How can a binder grip a helical surface crowded with charged and polar side chains? Such groups are already comfortable in water, so covering them costs energy that hydrogen bonds, salt bridges or close packing must repay. The surface here belongs to a PsiF repeat-containing protein from Pseudogulbenkiania, and the binder is a nanobody. All structures and outcomes below come from computation, with no affinity measured.

Target sequence: MRQKHGLSGLCALLLAASVGAQPWQAGPDNTPGWKMMTPEERSEHIKTMHSFTSLESCQAYLKQHRDQMQQRAKSRHMRSLGRMRHDPCQQMKAMGQFKPAP

Starting nanobody: QVQLQESGGGLVQAGGSLRLSCAASEHISSRVVMGWFRQAPGKEREFVAAINWNTGSTYYADSVKGRFTISRDNAKRTQYLQMSSLKPEDTAVYYCAAGPGIIFNEEGGAYSYWGQGTQVTVSS

The predicted pose of the binder on its target:
Amino acid sequence: MRQKHGLSGLCALLLAASVGAQPWQAGPDNTPGWKMMTPEERSEHIKTMHSFTSLESCQAYLKQHRDQMQQRAKSRHMRSLGRMRHDPCQQMKAMGQFKPAP
Amino acid sequence: QVQLQESGGGLVQAGGSLRLSCAASEHISSRVVMGWFRQAPGKEREFVAAINWNTGSTYYADSVKGRFTISRDNAKRTQYLQMSSLKPEDTAVYYCAAGPGIIFNEEGGAYSYWGQGTQVTVSS
């Protein structure tokens, strides 16, 4: 059994009830500018990411989102955004979680 | 080639109402946000309202909150701006726009497609 927390003595805190495939989730590893986003912006971003029917439309949105966050970083005198660890549009495609086309 | 066409502009008395329409000629694969901007003579173009085409979320400039309502009809590829309690300062050319941005971005640079504009004139 792999211990995630390095526990001394055995712990059954593992945990997490097994669930089936999880919905795609947004977070700092896959969302450009996450730390600069308000809760409302994060919520709208999550809803938008779940609304796409194709990789192409997702990627166009993501590019604009990243450009917008780059501009915000500049206006706050922060470093340019680095590359995201995970591409959220590719994640959505790989998980099969784009909506059916109308 | 996608084209946006505004309609519904005209002359109206202060306190009156108008409904603007903006129809897209075909599907825009990168369209996420549709919005309205307006430009009065001698002034810079300003943001009015936006709707996320996919989710239905809306966002309004402070100057129009409570008076204007943006909505969409996906089957007709059309968005609407219902304007109520109109004031002379609402007089402007109104432009429909669409692009892949988010509803909170008030800058026109986030919008890729633009209509030709429709005149709204509010007389006192």
């Amino acid at each position: 059994m792999r211990q995630k927390h390095g526990l001394s003595g055995l712990c059954a805190l593992l945990l997490a009830a097994s669930v089936g495939a999880q919905p795609w989730q947004a977070g700092p590893d896959n969302t450009p500018g996450w730390k600069m986003m308000t809760p409302e912006e994060r919520s709208e971003h999550i809803k938008t990411m779940h609304s796409f029917t194709s990789l192409e439309s997702c990627q166009a949105y993501l590019k604009q989102h990243r450009d917008q966050m780059q501009q915000r970083a500049k206006s706050r005198h922060m470093r340019s955004l680095g590359r995201m660890r995970h591409d959220p549009c590719q994640q959505m495609k790989a998980m099969g979680q784009f909506k059916p086309a109308p | 080639q996608v084209q946006l066409q505004e309609s519904g502009g005209g002359l109206v008395q202060a306190g009156g109402s108008l409904r603007l329409s903006c129809a897209a000629s075909e599907h825009i694969s990168s369209r996420v946000v549709m919005g309205w901007f307006r430009q009065a003579p001698g002034k810079e173009r300003e943001f009015v309202a936006a709707i996320n085409w996919n989710t239905g979320s809306t966002y309004y400039a402070d100057s129009v909150k409570g008076r204007f309502t943006i909505s969409r009809d996906n089957a007709k590829r059309t968005q609407y701006l219902q304007m109520s309690s109109l004031k002379p300062e609402d007089t402007a050319v109104y432009y429909c726009a669409a692009g892949p941005g988010i509803i909170f971005n008030e800058e026109g640079g986030a919008y890729s497609y633009w209509g030709q504009g429709t005149q709204v004139t509010v007389s006192s």

Numbering is sequential along each chain, without antibody conventions. Substitutions are always in the binder, and the residues they contact are the target's. Each mutant is built from and compared with the reference, the best design so far.

Q: Binder G101, in CDR3, only grazes target Y61 and Q64. What does G101L do?

A: Predicted affinity decreases sharply, and the mutant is dropped. No reliable binding pose emerges. Glycine takes little room and permits unusual backbone angles, so leucine may crowd the target or distort the loop.

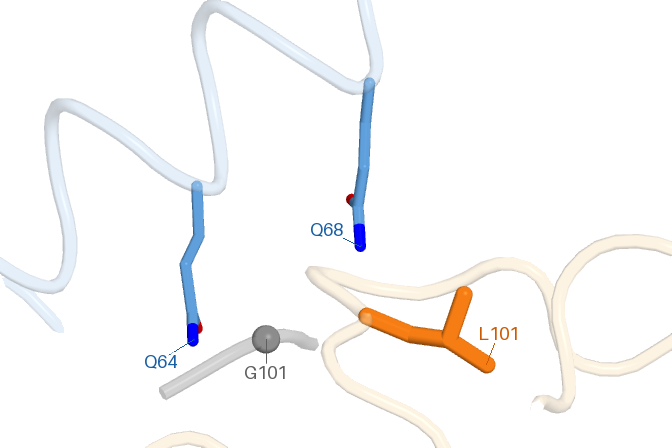
G101L near target Q64 and Q68, with the old side chain in gray, the new one in orange and target residues in blue. Throughout, dashed lines are the polar contacts of just the one model drawn; the description keeps to bonds found in a majority of the models.

Q: In CDR2, S57 hydrogen-bonds to target E44 and K47. In CDR3, P100 rests against A60 and Q64, and N105 against Q68. How does S57N with P100E and N105T fare?

A: There is a large decrease in predicted affinity, so the reference stays. The complex cannot be modelled with confidence. Asparagine may overreach serine's partners, or losing proline may loosen CDR3, but the effects cannot be separated.

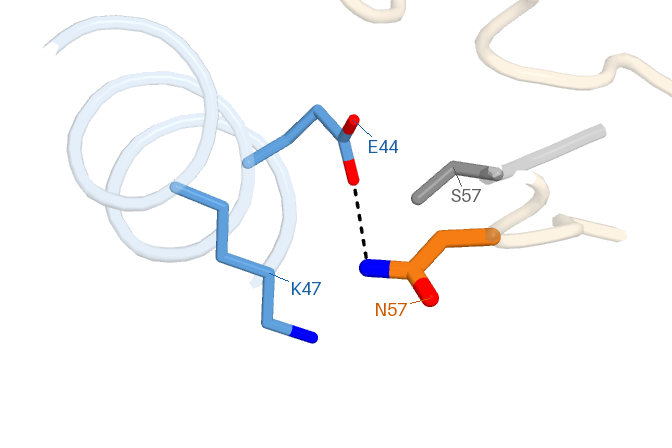
S57N beside target E44 and K47.

Q: V32 in CDR1 contacts target F52 and Y61. In CDR2, N52 hydrogen-bonds to E44 and T48, and T55 lies against K47. What follows from V32F, N52R and T55D?

A: The set is rejected, as predicted affinity decreases steeply. No dependable pose is found. Arginine and aspartate might seem to complement target E44 and K47, but the larger side chains at binder 32 and 52 may not fit.

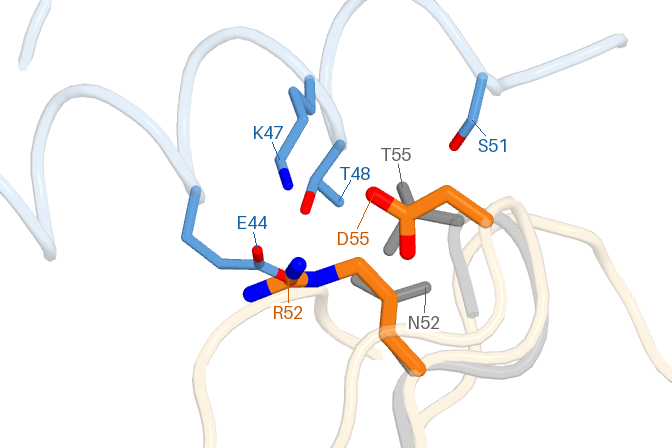
T55D and N52R overlaid on the reference pose, with target E44, K47, T48 and S51.

Q: Suppose N52, the partner of target E44 and T48, becomes tyrosine (N52Y), and T55, against K47, becomes glutamate (T55E). CDR3's A110, which brushes Q64, changes too (A110T). What happens?

A: Predicted affinity decreases greatly, and nothing is kept. The binding mode is uncertain. Bulk at binder 52 and an acid at 55 are again suspects, though neither is tested alone.

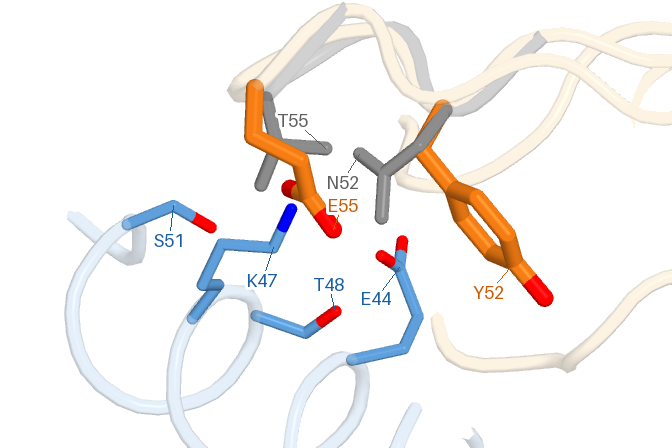
T55E and N52Y overlaid on the reference pose, with target E44, K47, T48 and S51.

Q: CDR1's S30 lightly touches target A60, V32 meets F52 and Y61, and S57 bonds to E44 and K47. What is the effect of S30G, V32M and S57D?

A: The reference stands, because predicted affinity decreases by a wide margin. The mutant has no trustworthy pose. Aspartate could attract target K47, but it cannot donate a hydrogen bond to E44 and would repel it, which may contribute.

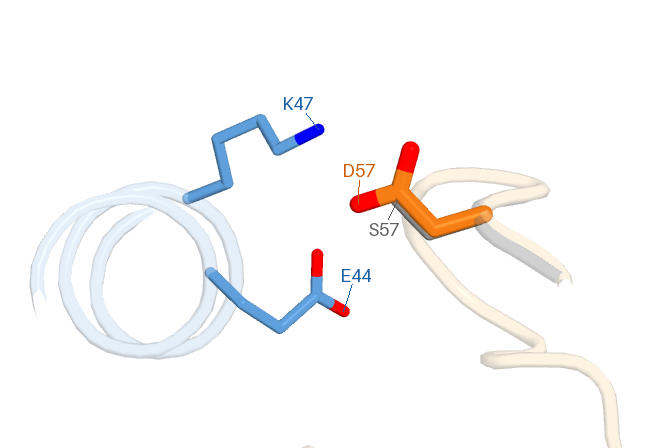
S57D overlaid on the reference pose, with target E44 and K47.

Q: CDR1's S29 skims the target's S57, P100 sits against A60 and Q64, and CDR3's I103 grazes E44. How do S29P, P100K and I103L perform together?

A: They bring a large decrease in predicted affinity and are discarded. No pose can be trusted. Adding one proline and removing another could reshape both loops, obscuring any effect of the milder I103L.

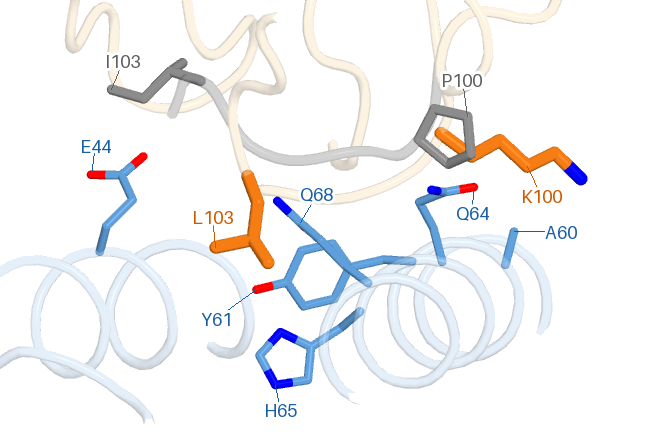
I103L and P100K overlaid on the reference pose, with target residues including E44, A60, Q64 and Q68.

Q: S57 bonds to target E44 and K47, I103 brushes E44, and F104 in CDR3 covers E40, E41 and E44. What about S57Q, I103V and F104D?

A: Predicted affinity decreases severely, leaving the reference unchanged. The binder's placement is unresolved. F104D is a plausible cause, since it swaps a broad ring for a negative charge among glutamates.

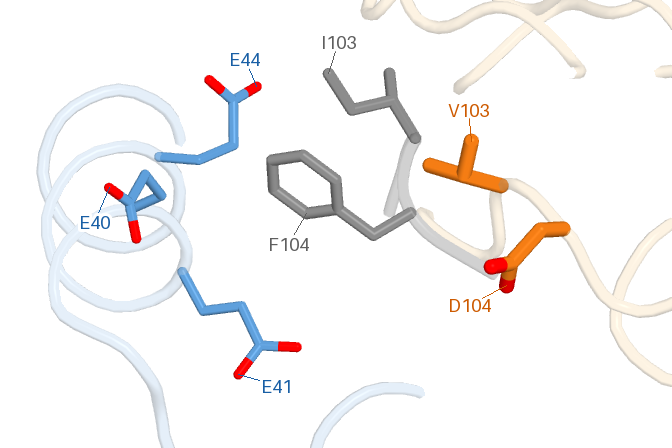
F104D and I103V overlaid on the reference pose, with target E40, E41 and E44.

Q: N52 and S57 both bond to target E44, and also to T48 and K47 respectively. CDR3's E107 has no stable contact. What do N52D, S57R and E107T give?

A: This mutant is set aside after a steep decrease in predicted affinity. It yields no convincing complex. Aspartate near target E44 and arginine near K47 could each meet a like charge.

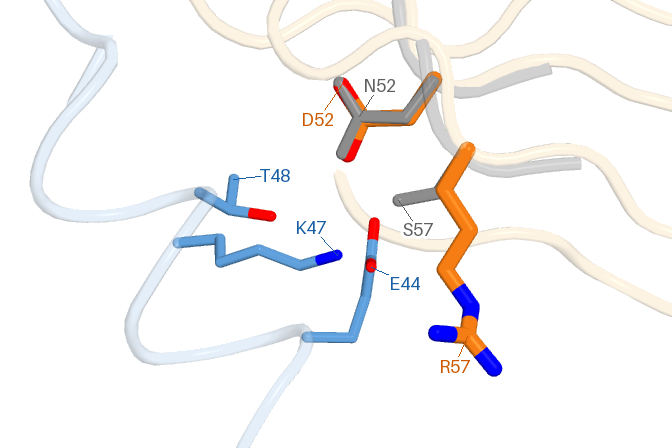
S57R and N52D overlaid on the reference pose, with target E44, K47 and T48.

Q: N52V alone replaces the amide that hydrogen-bonds to target E44 and T48 with a small hydrocarbon. What is the result?

A: Predicted affinity increases, and this mutant becomes the reference. V52 nestles against target E44, and the binder shifts. Binder T55 now reaches T48, while Y59 leans on E40 and hydrogen-bonds to E44. Binder V32 loses target F52, N54 loses its packing with S51, and I102 loses Q68. Compact valine probably permits a better seating, in which neighboring hydroxyls satisfy the glutamate.

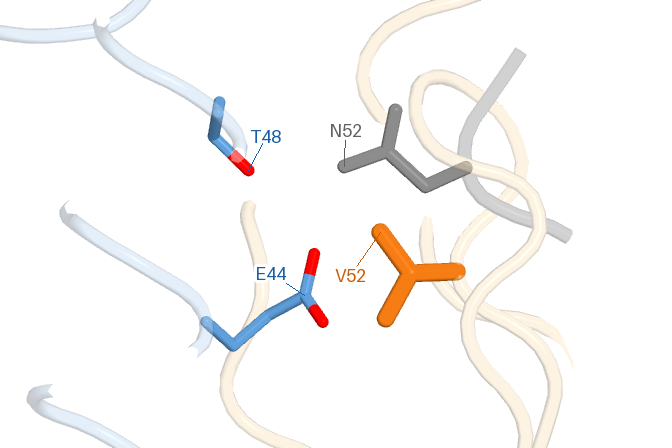
N52V beside target E44 and T48.

Q: T55 now hydrogen-bonds to target E44 and fits against E44, K47 and T48. What does T55V, nearly identical in shape, do?

A: Predicted affinity decreases sharply, so threonine stays. V55 retains only the contact with target K47. Since the substitution trades a hydroxyl for a methyl, the hydrogen bond to E44 probably anchors this part of the loop.

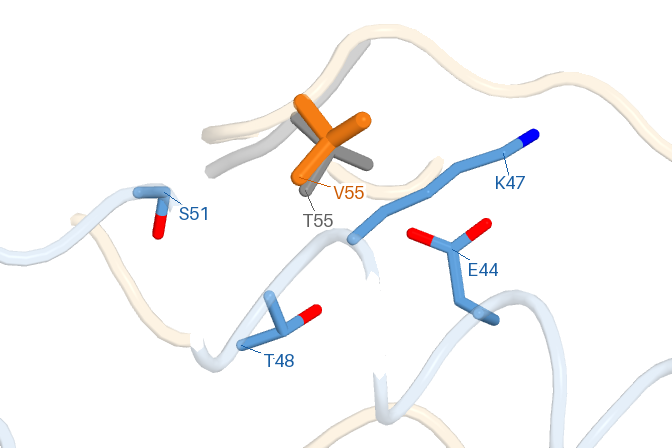
T55V with target E44, K47, T48 and S51.

Q: CDR2's N54 bonds to target S51, T55 engages E44, K47 and T48, and F104 now rests on E40. How do N54V, T55D and F104I fare?

A: A large decrease in predicted affinity rules them out. No reliable pose remains. Valine cannot keep the bond to target S51, and aspartate replaces a donor to E44 with a like charge; either could matter.

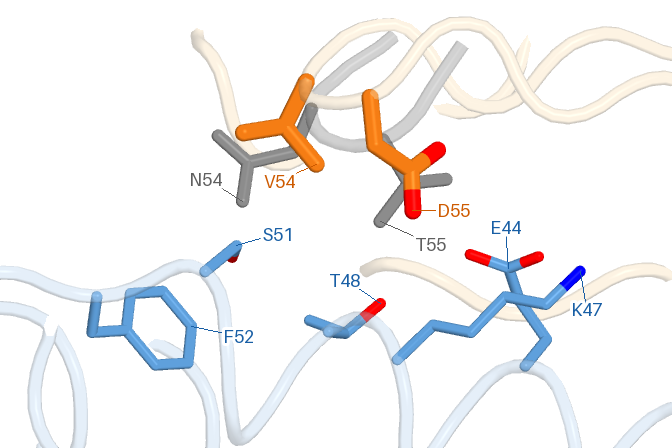
T55D and N54V overlaid on the reference pose, with target E44, K47, T48, S51 and F52.

Q: In the reference, neither S30 nor CDR2's W53 contacts the target steadily, while I103 sits against E41, Q68 and M69. What comes of S30N, W53L and I103L?

A: Predicted affinity increases, and all three enter the reference. N30 and L53 still make no lasting contact, L103 keeps the same partners, and binder I102 loses target E41. These contacts do not explain the gain. Leucine may fit better at 103, or the other substitutions may influence loop shape, but none can be credited alone.

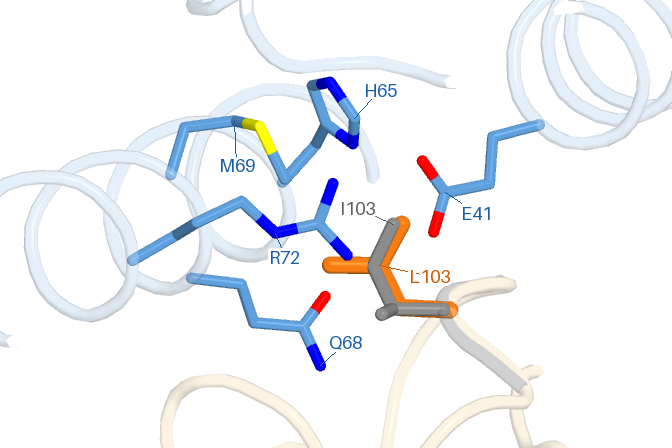
I103L with target E41, H65, Q68, M69 and R72.

Q: S112, in CDR3, has no persistent target contact. What happens with the longer, positive side chain of S112R?

A: Predicted affinity decreases, and serine is retained. R112 hydrogen-bonds to target Q64, and binder E106 gains a salt bridge to R72. However, binder N105 loses its hydrogen bond to E41, and E107 loses its packing and salt bridge with R72. The arginine seems to rearrange CDR3 at a cost exceeding what the new bonds return.

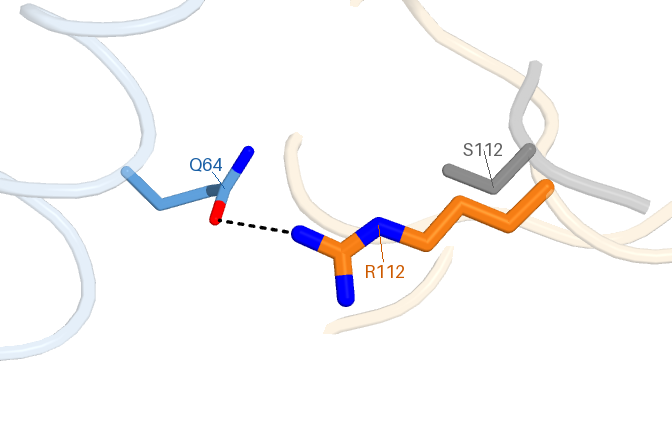
S112R beside target Q64.

Q: V52 lies against target E44, T55 engages E44, K47 and T48, and A110 just reaches Q68. What is the outcome of V52N, T55V and A110Q?

A: The reference holds, since predicted affinity decreases. N52 recovers its bonds to target E44 and T48, and binder N54 packs with S51 again. V55 keeps only K47, and Q110 grazes Q64 and Q68. Binder S57 loses its bond to K47, P100 its backbone bond to Q68, and F104 its contact with E40. Asparagine may partly replace the missing hydroxyl, although the earlier T55V mutant had a different reference.

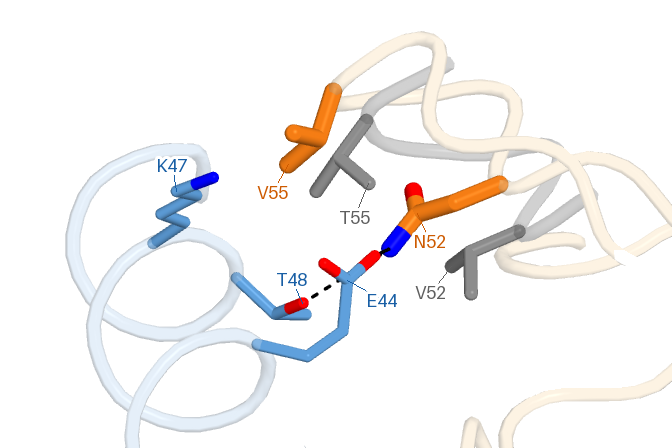
T55V and V52N with target E44, K47 and T48.

Q: CDR1's I28 and CDR3's E106 lack steady contacts, and A110 brushes target Q68. What do I28S, E106R and A110Q do?

A: Predicted affinity decreases greatly, and they are not adopted. R106 forms a salt bridge with target E40, S28 stays out of contact, and Q110 skims Q68 and Q71. As with S112R, binder N105 lets go of E41 and E107 of R72. That shared loss suggests these contacts matter, though it does not identify the substitution responsible.

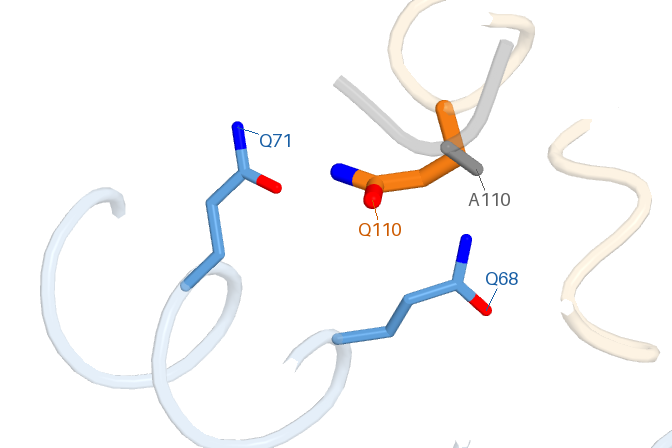
A110Q near target Q68 and Q71.

Q: T55 holds target E44, K47 and T48. P100 rests on Q64 and bonds through its backbone to Q68, which A110 also grazes. How do T55V, P100Y and A110Q fare?

A: With a large decrease in predicted affinity, this mutant is dropped. Its pose is undetermined. T55V was already costly alone, and replacing proline may also unsettle CDR3.

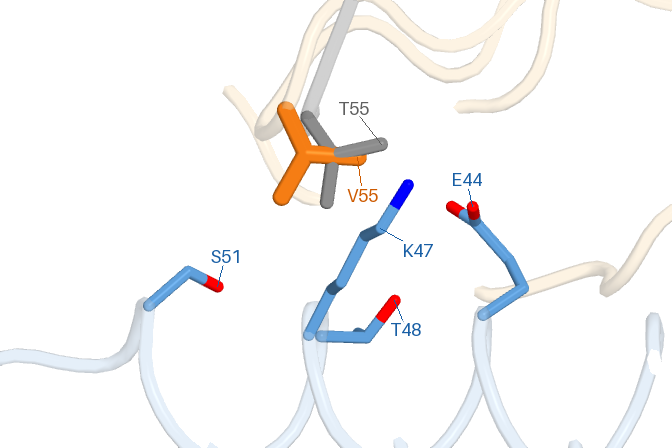
T55V with target E44, K47, T48 and S51.

The best design overall carries S30N, N52V, W53L and I103L. Its modelled interface is confident, and its predicted affinity is far above that of the start.

Final nanobody: QVQLQESGGGLVQAGGSLRLSCAASEHISNRVVMGWFRQAPGKEREFVAAIVLNTGSTYYADSVKGRFTISRDNAKRTQYLQMSSLKPEDTAVYYCAAGPGILFNEEGGAYSYWGQGTQVTVSS

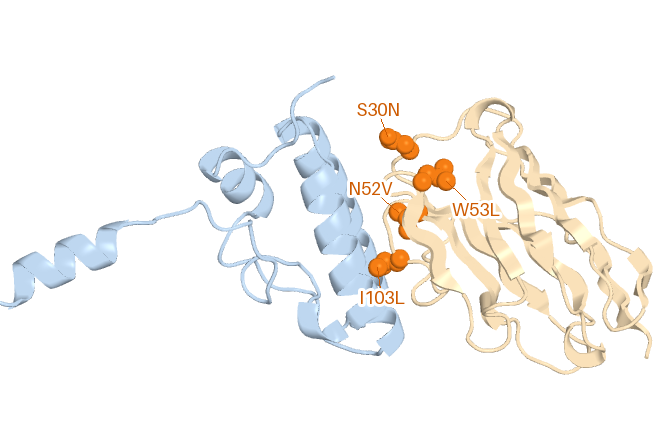
The final complex, with the target in pale blue, the binder in pale orange and side chains that differ from the start as orange spheres.

What does this target want? The predictions favor a CDR2 organized around target E44: a compact nonpolar side chain at binder 52, with hydroxyls from T55, S57 and Y59 bonding to the glutamate. Valine at 52 and threonine at 55 have the most direct support. Binder S57 also bonds to target K47, and N54 to S51.

In CDR3, the predictions favor glycine at 101 and a nonpolar stretch, with P100 against target Q64, I102 against E44, T48 and Y61, L103 against E41, Q68 and M69, and F104 against E40. Beyond it, binder N105 offers an amide to target E41, and E107 an acid to R72 and R76.

The changes to avoid are leucine at binder 101, loss of the hydroxyl at 55, and added arginines that gain a bond while established CDR3 contacts break. Bulk or charge at 52, acids at 55 or 104, and replacements of S57 or P100 also look unfavorable in the predictions, though they were tried only in combination.